Substitutions in a minibinder against a Helicobacter FeoA-like protein

The starting design was a helical minibinder of 63 residues with no reliably predicted position on its target, a ferrous iron transporter FeoA-like domain-containing protein from Helicobacter. Nothing was measured: all structures and outcomes here came from a prediction model.

Target: MLFKSTNKDSEQRIKMTLYDCNLGEECKIVRCDTQDNALKDRFISFGIVKDKVCRVVSHSINHLAVAVIIEGTQVALRDSEAKLIIVEPIK

Starting design: QEDFYFYFFGAKPGSSKEEKIEWVKLDYNELVDLLEKIGSENAKKQIEYYRSIYERIISRLNQ

Modelled complex:
């Protein structure tokens, strides 16, 4: 897909999601990119909140689900859910 | 509605009802398989949550 032509308008225009994380890579949760408040509340109940450090530890066979460690707890998310969670890598 | 499927299935445009049901089942089974391997109390609660969503999606697709 064509990259957005605007340069450096905002670092927020280049987004990385939890779905995009490599296995074993630590990432910090920035926000949930959804307008659905009920879905936001469900993410909070799973411990998916801003500034939490998480790590993707496995993918399902077809990458339709990911298992993530958040605060020492493993949870699973669907691909569509993981794509809504904006993260940034931790070096 | 296609928006509902997008959140939980990512249905392709033009898929038949039967194709959408098959994809929803595949998606659900992969997620549950991961959760069962985790096996924690939290994972059991997640299975219940996703099962309720799955049942609603299947019910709507059969209408």
């Amino acid at each position: 897909m064509l990259f957005k032509s605007t340069n450096k308008d905002s670092e927020q225009r280049i987004k990385m999601t939890l779905y995009d994380c490599n296995l074993g890579e630590e990432c910090k949760i920035v926000r949930c990119d959804t307008q659905d408040n009920a879905l936001k509340d469900r993410f909070i109940s799973f411990g998916i909140v801003k500034d939490k450090v998480c790590r993707v530890v496995s993918h399902s066979i077809n990458h339709l689900a990911v298992a993530v460690i958040i605060e020492g707890t493993q949870v699973a998310l669907r691909d569509s859910e993981a794509k809504l969670i904006i993260v940034e890598p931790i070096k | 509605q296609e928006d509902f499927y997008f959140y939980f299935f990512g249905a392709k445009p033009g898929s038949s009802k039967e194709e959408k049901i098959e994809w929803v089942k595949l998606d659900y089974n992969e997620l549950v398989d991961l959760l069962e391997k985790i096996g924690s109390e939290n994972a059991k609660k997640q299975i219940e949550y996703y099962r309720s969503i799955y049942e609603r999606i299947i019910s709507r697709l059969n209408q």

Substitutions are always in the binder. Each round modified the incumbent, the best design so far, and was compared with it.

1. The first round made F8->V/L34->T, in helices 1 and 2, where neither residue had definable contacts. Given this pair, the binder was predicted to bind worse. It still found no settled position, so the contacts offered no explanation.

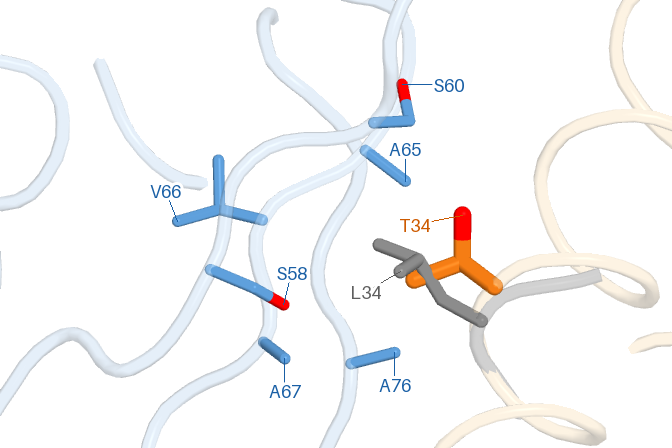
L34->T near target S60, A65 and A67, with the old side chain gray, the new one orange and target residues blue. Throughout, dashed lines are the polar contacts of just the one model drawn; only those that persist from model to model count as bonds in the text.

2. F8->M/L31->V was also applied to the unplaced starting design. The pair improved predicted binding and became the incumbent. The binder now had a defined position, with V31 against target A65, A76 and R78, while M8 made no consistent contact. The compact valine may have let helix 2 settle on the target's strands, but neither substitution was tested alone.

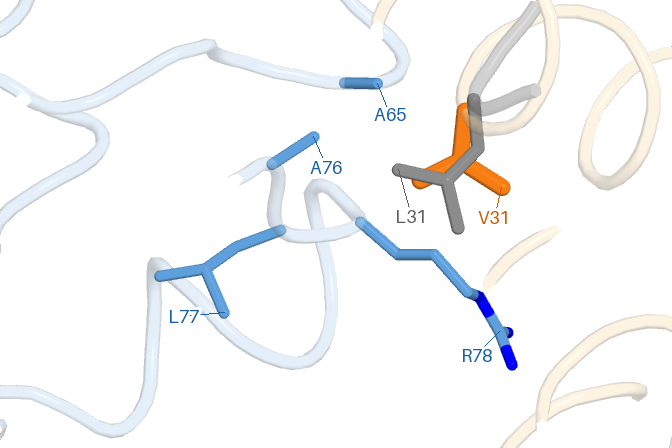
L31->V with target A65, A76 and R78.

3. I38->M replaced a helix 2 residue that rested on target Q74 and V75. With it in place, modelled binding was stronger, and it was carried forward. Methionine kept those contacts and added A67 and A76. Its longer, flexible chain probably covered this largely nonpolar patch more fully.

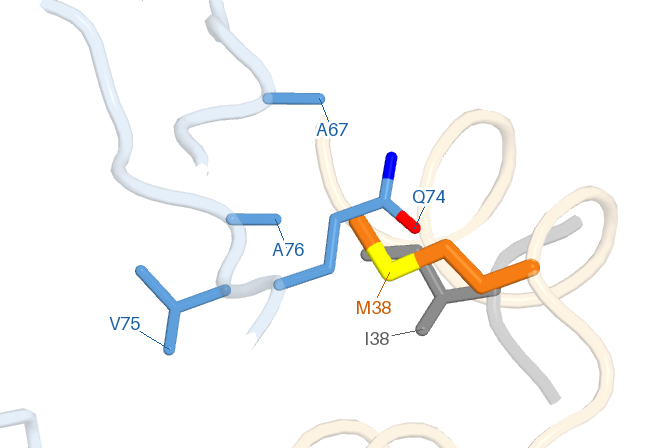
I38->M with target A67, Q74, V75 and A76.

4. S40->G changed a loop residue with no regular target contact. The variant was expected to bind no differently, and the incumbent stayed. Glycine also made no contact, which probably explained the indifference, although binder F9 now met target R78.

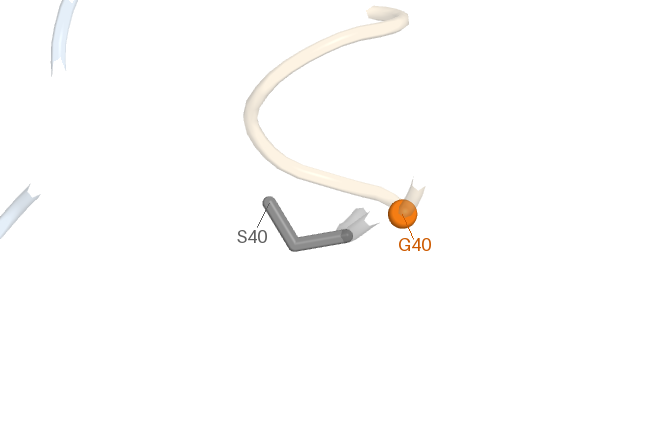
S40->G, with no target residue near enough to draw.

5. N42->T/Y49->E altered helix 3, where N42 hydrogen-bonded to the backbone of target Q74 and Y49 lay against target R42. The pair sharply reduced predicted binding, and the binder lost its defined position. Threonine may have been too short for the hydrogen bond, and glutamate, though opposite in charge to arginine, lacked tyrosine's flat ring. Either could have been responsible.

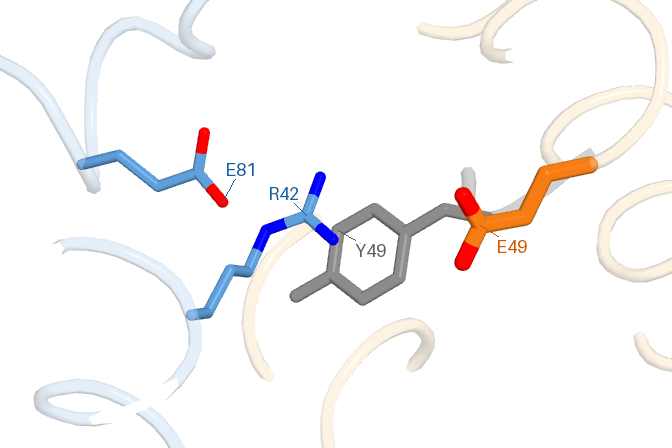
Y49->E with target R42 and E81.

6. In M8->F/L34->M, the old M8 had no lasting contact, while L34 sat on target H59, S60, A65, V66 and A67. With both in place, computed binding was weaker. F8 stayed clear of the target, and M34 extended to target S58 and A76. The contacts did not show which substitution was costly.

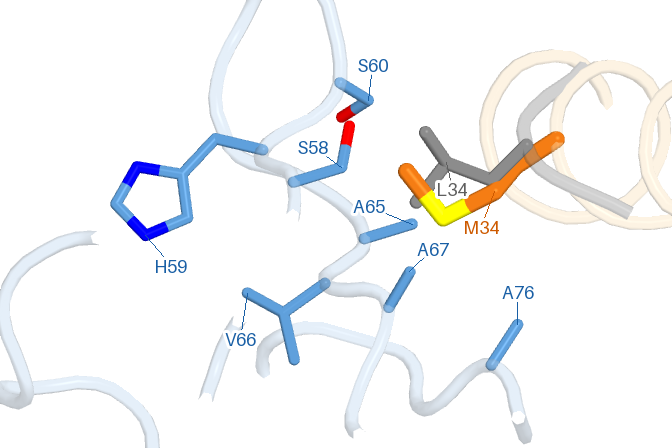
L34->M with target S58, S60, A65, A67 and A76.

7. L34->M was then made alone, replacing the leucine on target H59, S60 and A65 to A67. The binder was predicted to bind worse. Methionine again added S58 and A76, but binder Y7 left target R78, and binder N42 and Q46 lost their hydrogen bonds to the target's Q74 backbone. The longer chain may have disturbed how the helices sat.

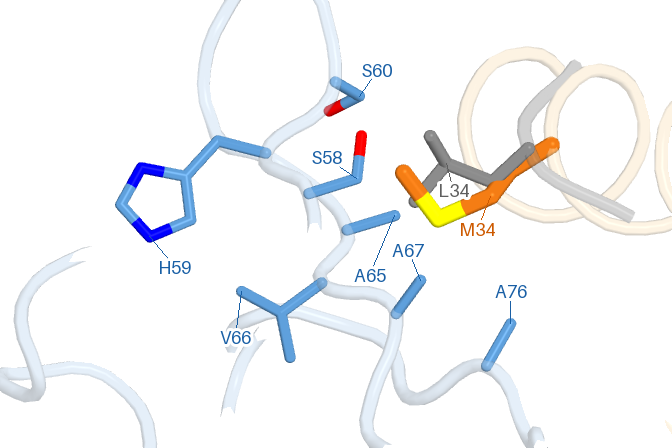
L34->M with target H59, S60, A65, V66 and A67.

8. L34->I/Y49->G replaced the same leucine, along with the tyrosine against target R42. The pair reduced modelled binding. I34 kept leucine's partners and added S58, but G49 held no contact. The binder shifted, bringing its E30 and D33 against target I61 and taking its V31 off A65. Isoleucine's different branching, the missing ring or glycine's weak helix preference could each have contributed.

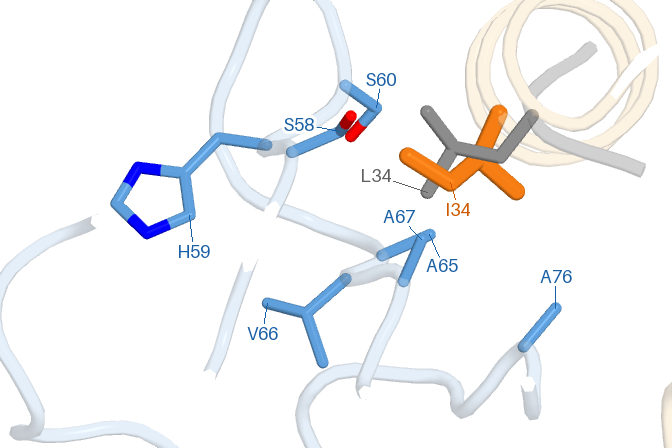
L34->I with target S58, S60, A65 and A67.

9. E30->Y/V31->L changed neighbors in helix 2. E30 hydrogen-bonded to target S60 and N62 and to the backbone of N62 and L64, while V31 touched A65, A76 and R78. With the pair in place, predicted binding was far weaker, and no dependable placement remained. Tyrosine probably could not reproduce the carboxylate's hydrogen bonds, and leucine, also present in the unplaced starting design, may have been too bulky.

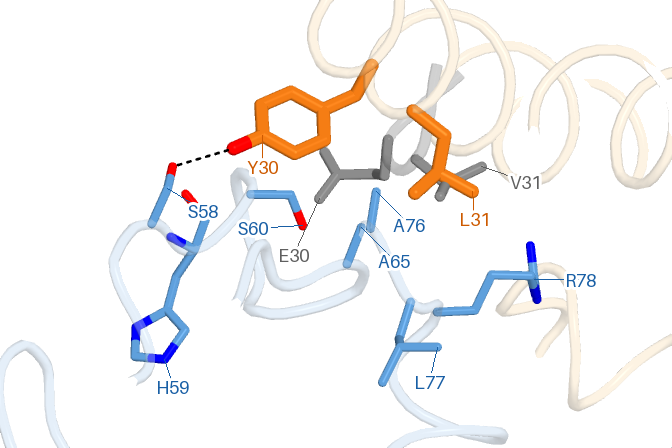
E30->Y/V31->L with target S60, A65, A76 and R78.

10. W23->Q/D27->S also lay in helix 2. W23 had no persistent target contact, and D27 sat close to target D79, another negative residue. Given this pair, the binder was predicted to bind far better, and it became the incumbent. Q23 stayed off the target, and S27 only grazed L64 and R78. Binder Y7 and V31 left R78, while Y7 and M8 settled on target S80, M8 with a backbone hydrogen bond. Relief of charge repulsion was a plausible cause, though D27->S was never isolated.

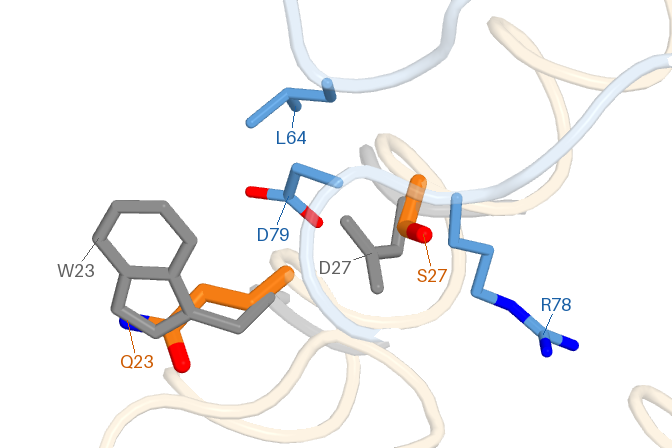
W23->Q/D27->S with target L64, R78 and D79.

11. L34->M was tried in the new incumbent, whose leucine touched target S60 and A65 to A67. It reduced computed binding. Methionine added S58, H59 and A76, and binder S27 gained a hydrogen bond to target R78. Leucine's shape apparently mattered more here than the breadth of contact.

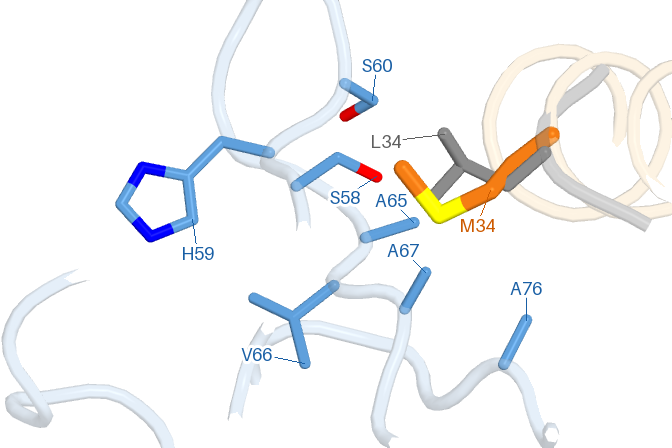
L34->M with target S58, H59, S60, A65 and A76.

12. S40->G revisited the loop serine, which still stood apart from the target. With it in place, predicted binding was about the same, and the incumbent was retained. G40 was likewise free of the target, and binder M38 lost its contact with target A67 at no evident cost.

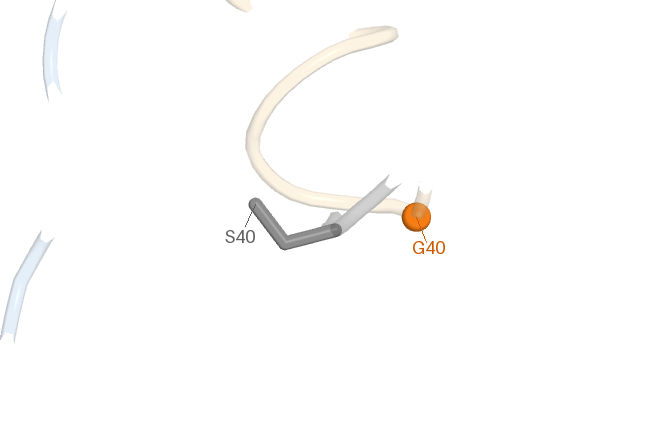
S40->G, with no target residue within drawing range.

13. Y7->F/L26->I changed residues resting on target S80 and L64, respectively. The binder was expected to bind far worse. Both new side chains only brushed those partners, while binder M8, F9 and V31 picked up contacts with target R78. Tyrosine's hydroxyl and leucine's reach may both have mattered, but their shares could not be separated.

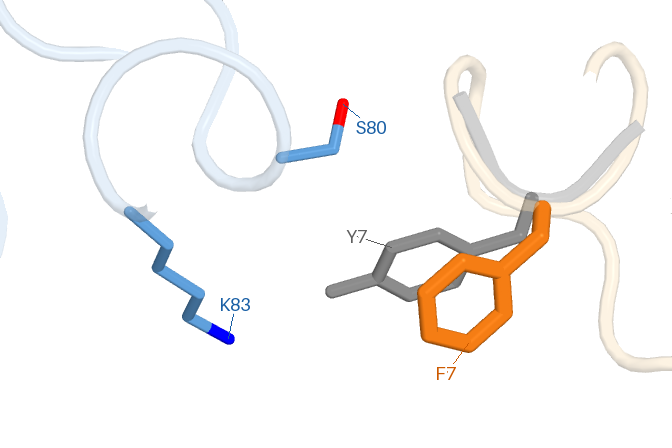
Y7->F with target S80 and K83.

14. L35->A/S40->G combined a leucine lying on target A76 with the noncontacting loop serine. The pair reduced modelled binding. A35 scarcely reached A76, and G40 stayed off the target. Binder V31 gained target L77 and R78, while E30 lost I61 and M38 lost A67. Since S40->G alone had been neutral, the lost nonpolar bulk at position 35 was the likely cause.

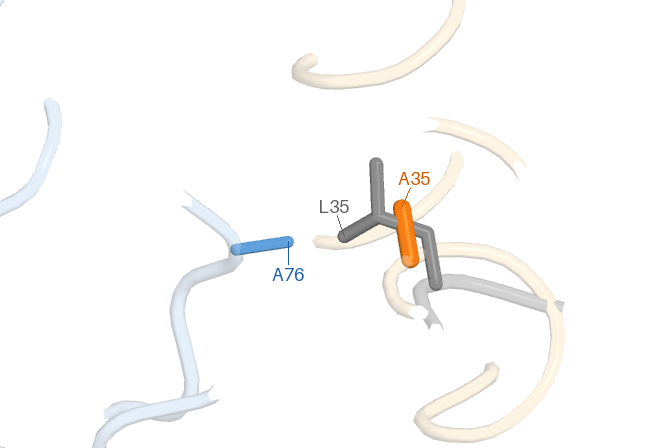
L35->A with target A76.

15. L26->K/L34->M replaced the leucine on target L64 and the one on S60 and A65 to A67. With both in place, predicted binding was weaker. K26 touched N62 as well as L64, M34 spread as before, and binder E30 lost target I61. L34->M had been unfavorable alone, so lysine's own effect remained unclear.

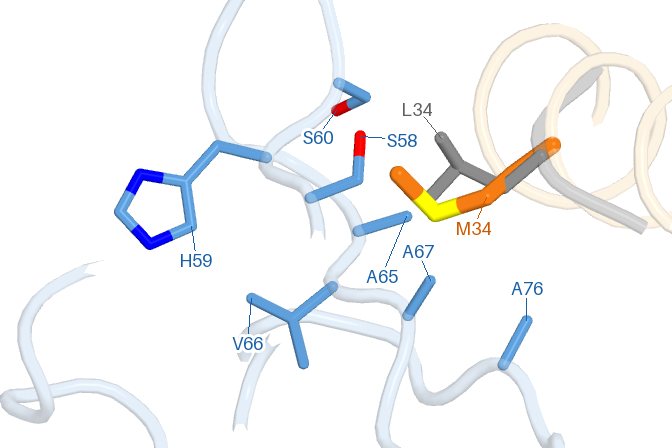
L34->M with target S58, S60, V66, A67 and A76.

16. K20->Q/L35->A changed a lysine with no stable target contact and the leucine on target A76. The binder was predicted to bind worse. Q20 remained off the target, and A35 hardly met A76. Binder Y7 lost target S80, and Q46 lost its hydrogen bond to the Q74 backbone. As in round 14, alanine was probably too small, though it was never tested alone.

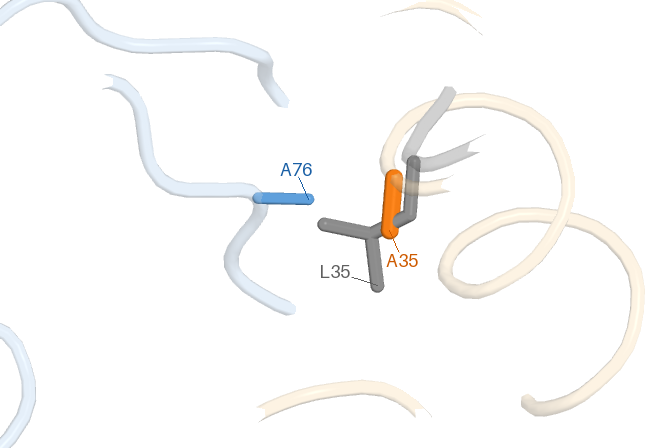
L35->A beside target A76.

The best design was the incumbent from round 10, carrying F8->M/W23->Q/D27->S/L31->V/I38->M. It had a confidently modelled interface and was predicted to bind far better than the start.

Final design: QEDFYFYMFGAKPGSSKEEKIEQVKLSYNEVVDLLEKMGSENAKKQIEYYRSIYERIISRLNQ

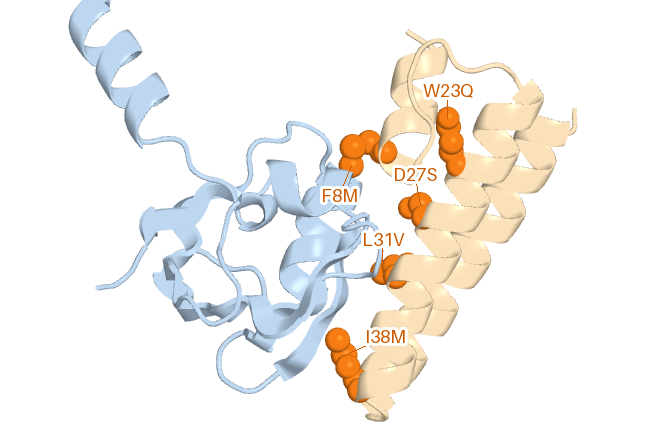
The final complex, with the target pale blue, the binder pale orange and side chains that differ from the start as orange spheres.

The predictions favored a nonpolar face of helix 2 against the target's strands: compact V31 on A65 and A76, leucine at 34 on A65 to A67, leucine at 35 on A76, and methionine at 38 reaching A67 and Q74 to A76. Beside this face, binder E30 hydrogen-bonded into the target's S60 to L64 loop, and L26 covered L64.

On helix 3, the favored design used N42, Q46 and Y50 to hydrogen-bond to the target backbone at Q74 and A76. Y50 also bonded to target E81, and the ring of Y49 lay on target R42 and F46. On helix 1, Y7 and M8 met the target helix at S80. Support for most of these residues came from contacts or paired substitutions.

The clearest thing to avoid was methionine at binder position 34, despite its wider contacts. Less directly, the predictions argued against a negative charge at 27 near target D79, alanine at 35, and the paired replacements at 30 and 31, 42 and 49, and 7 and 26. Loop position 40 accepted serine or glycine about equally.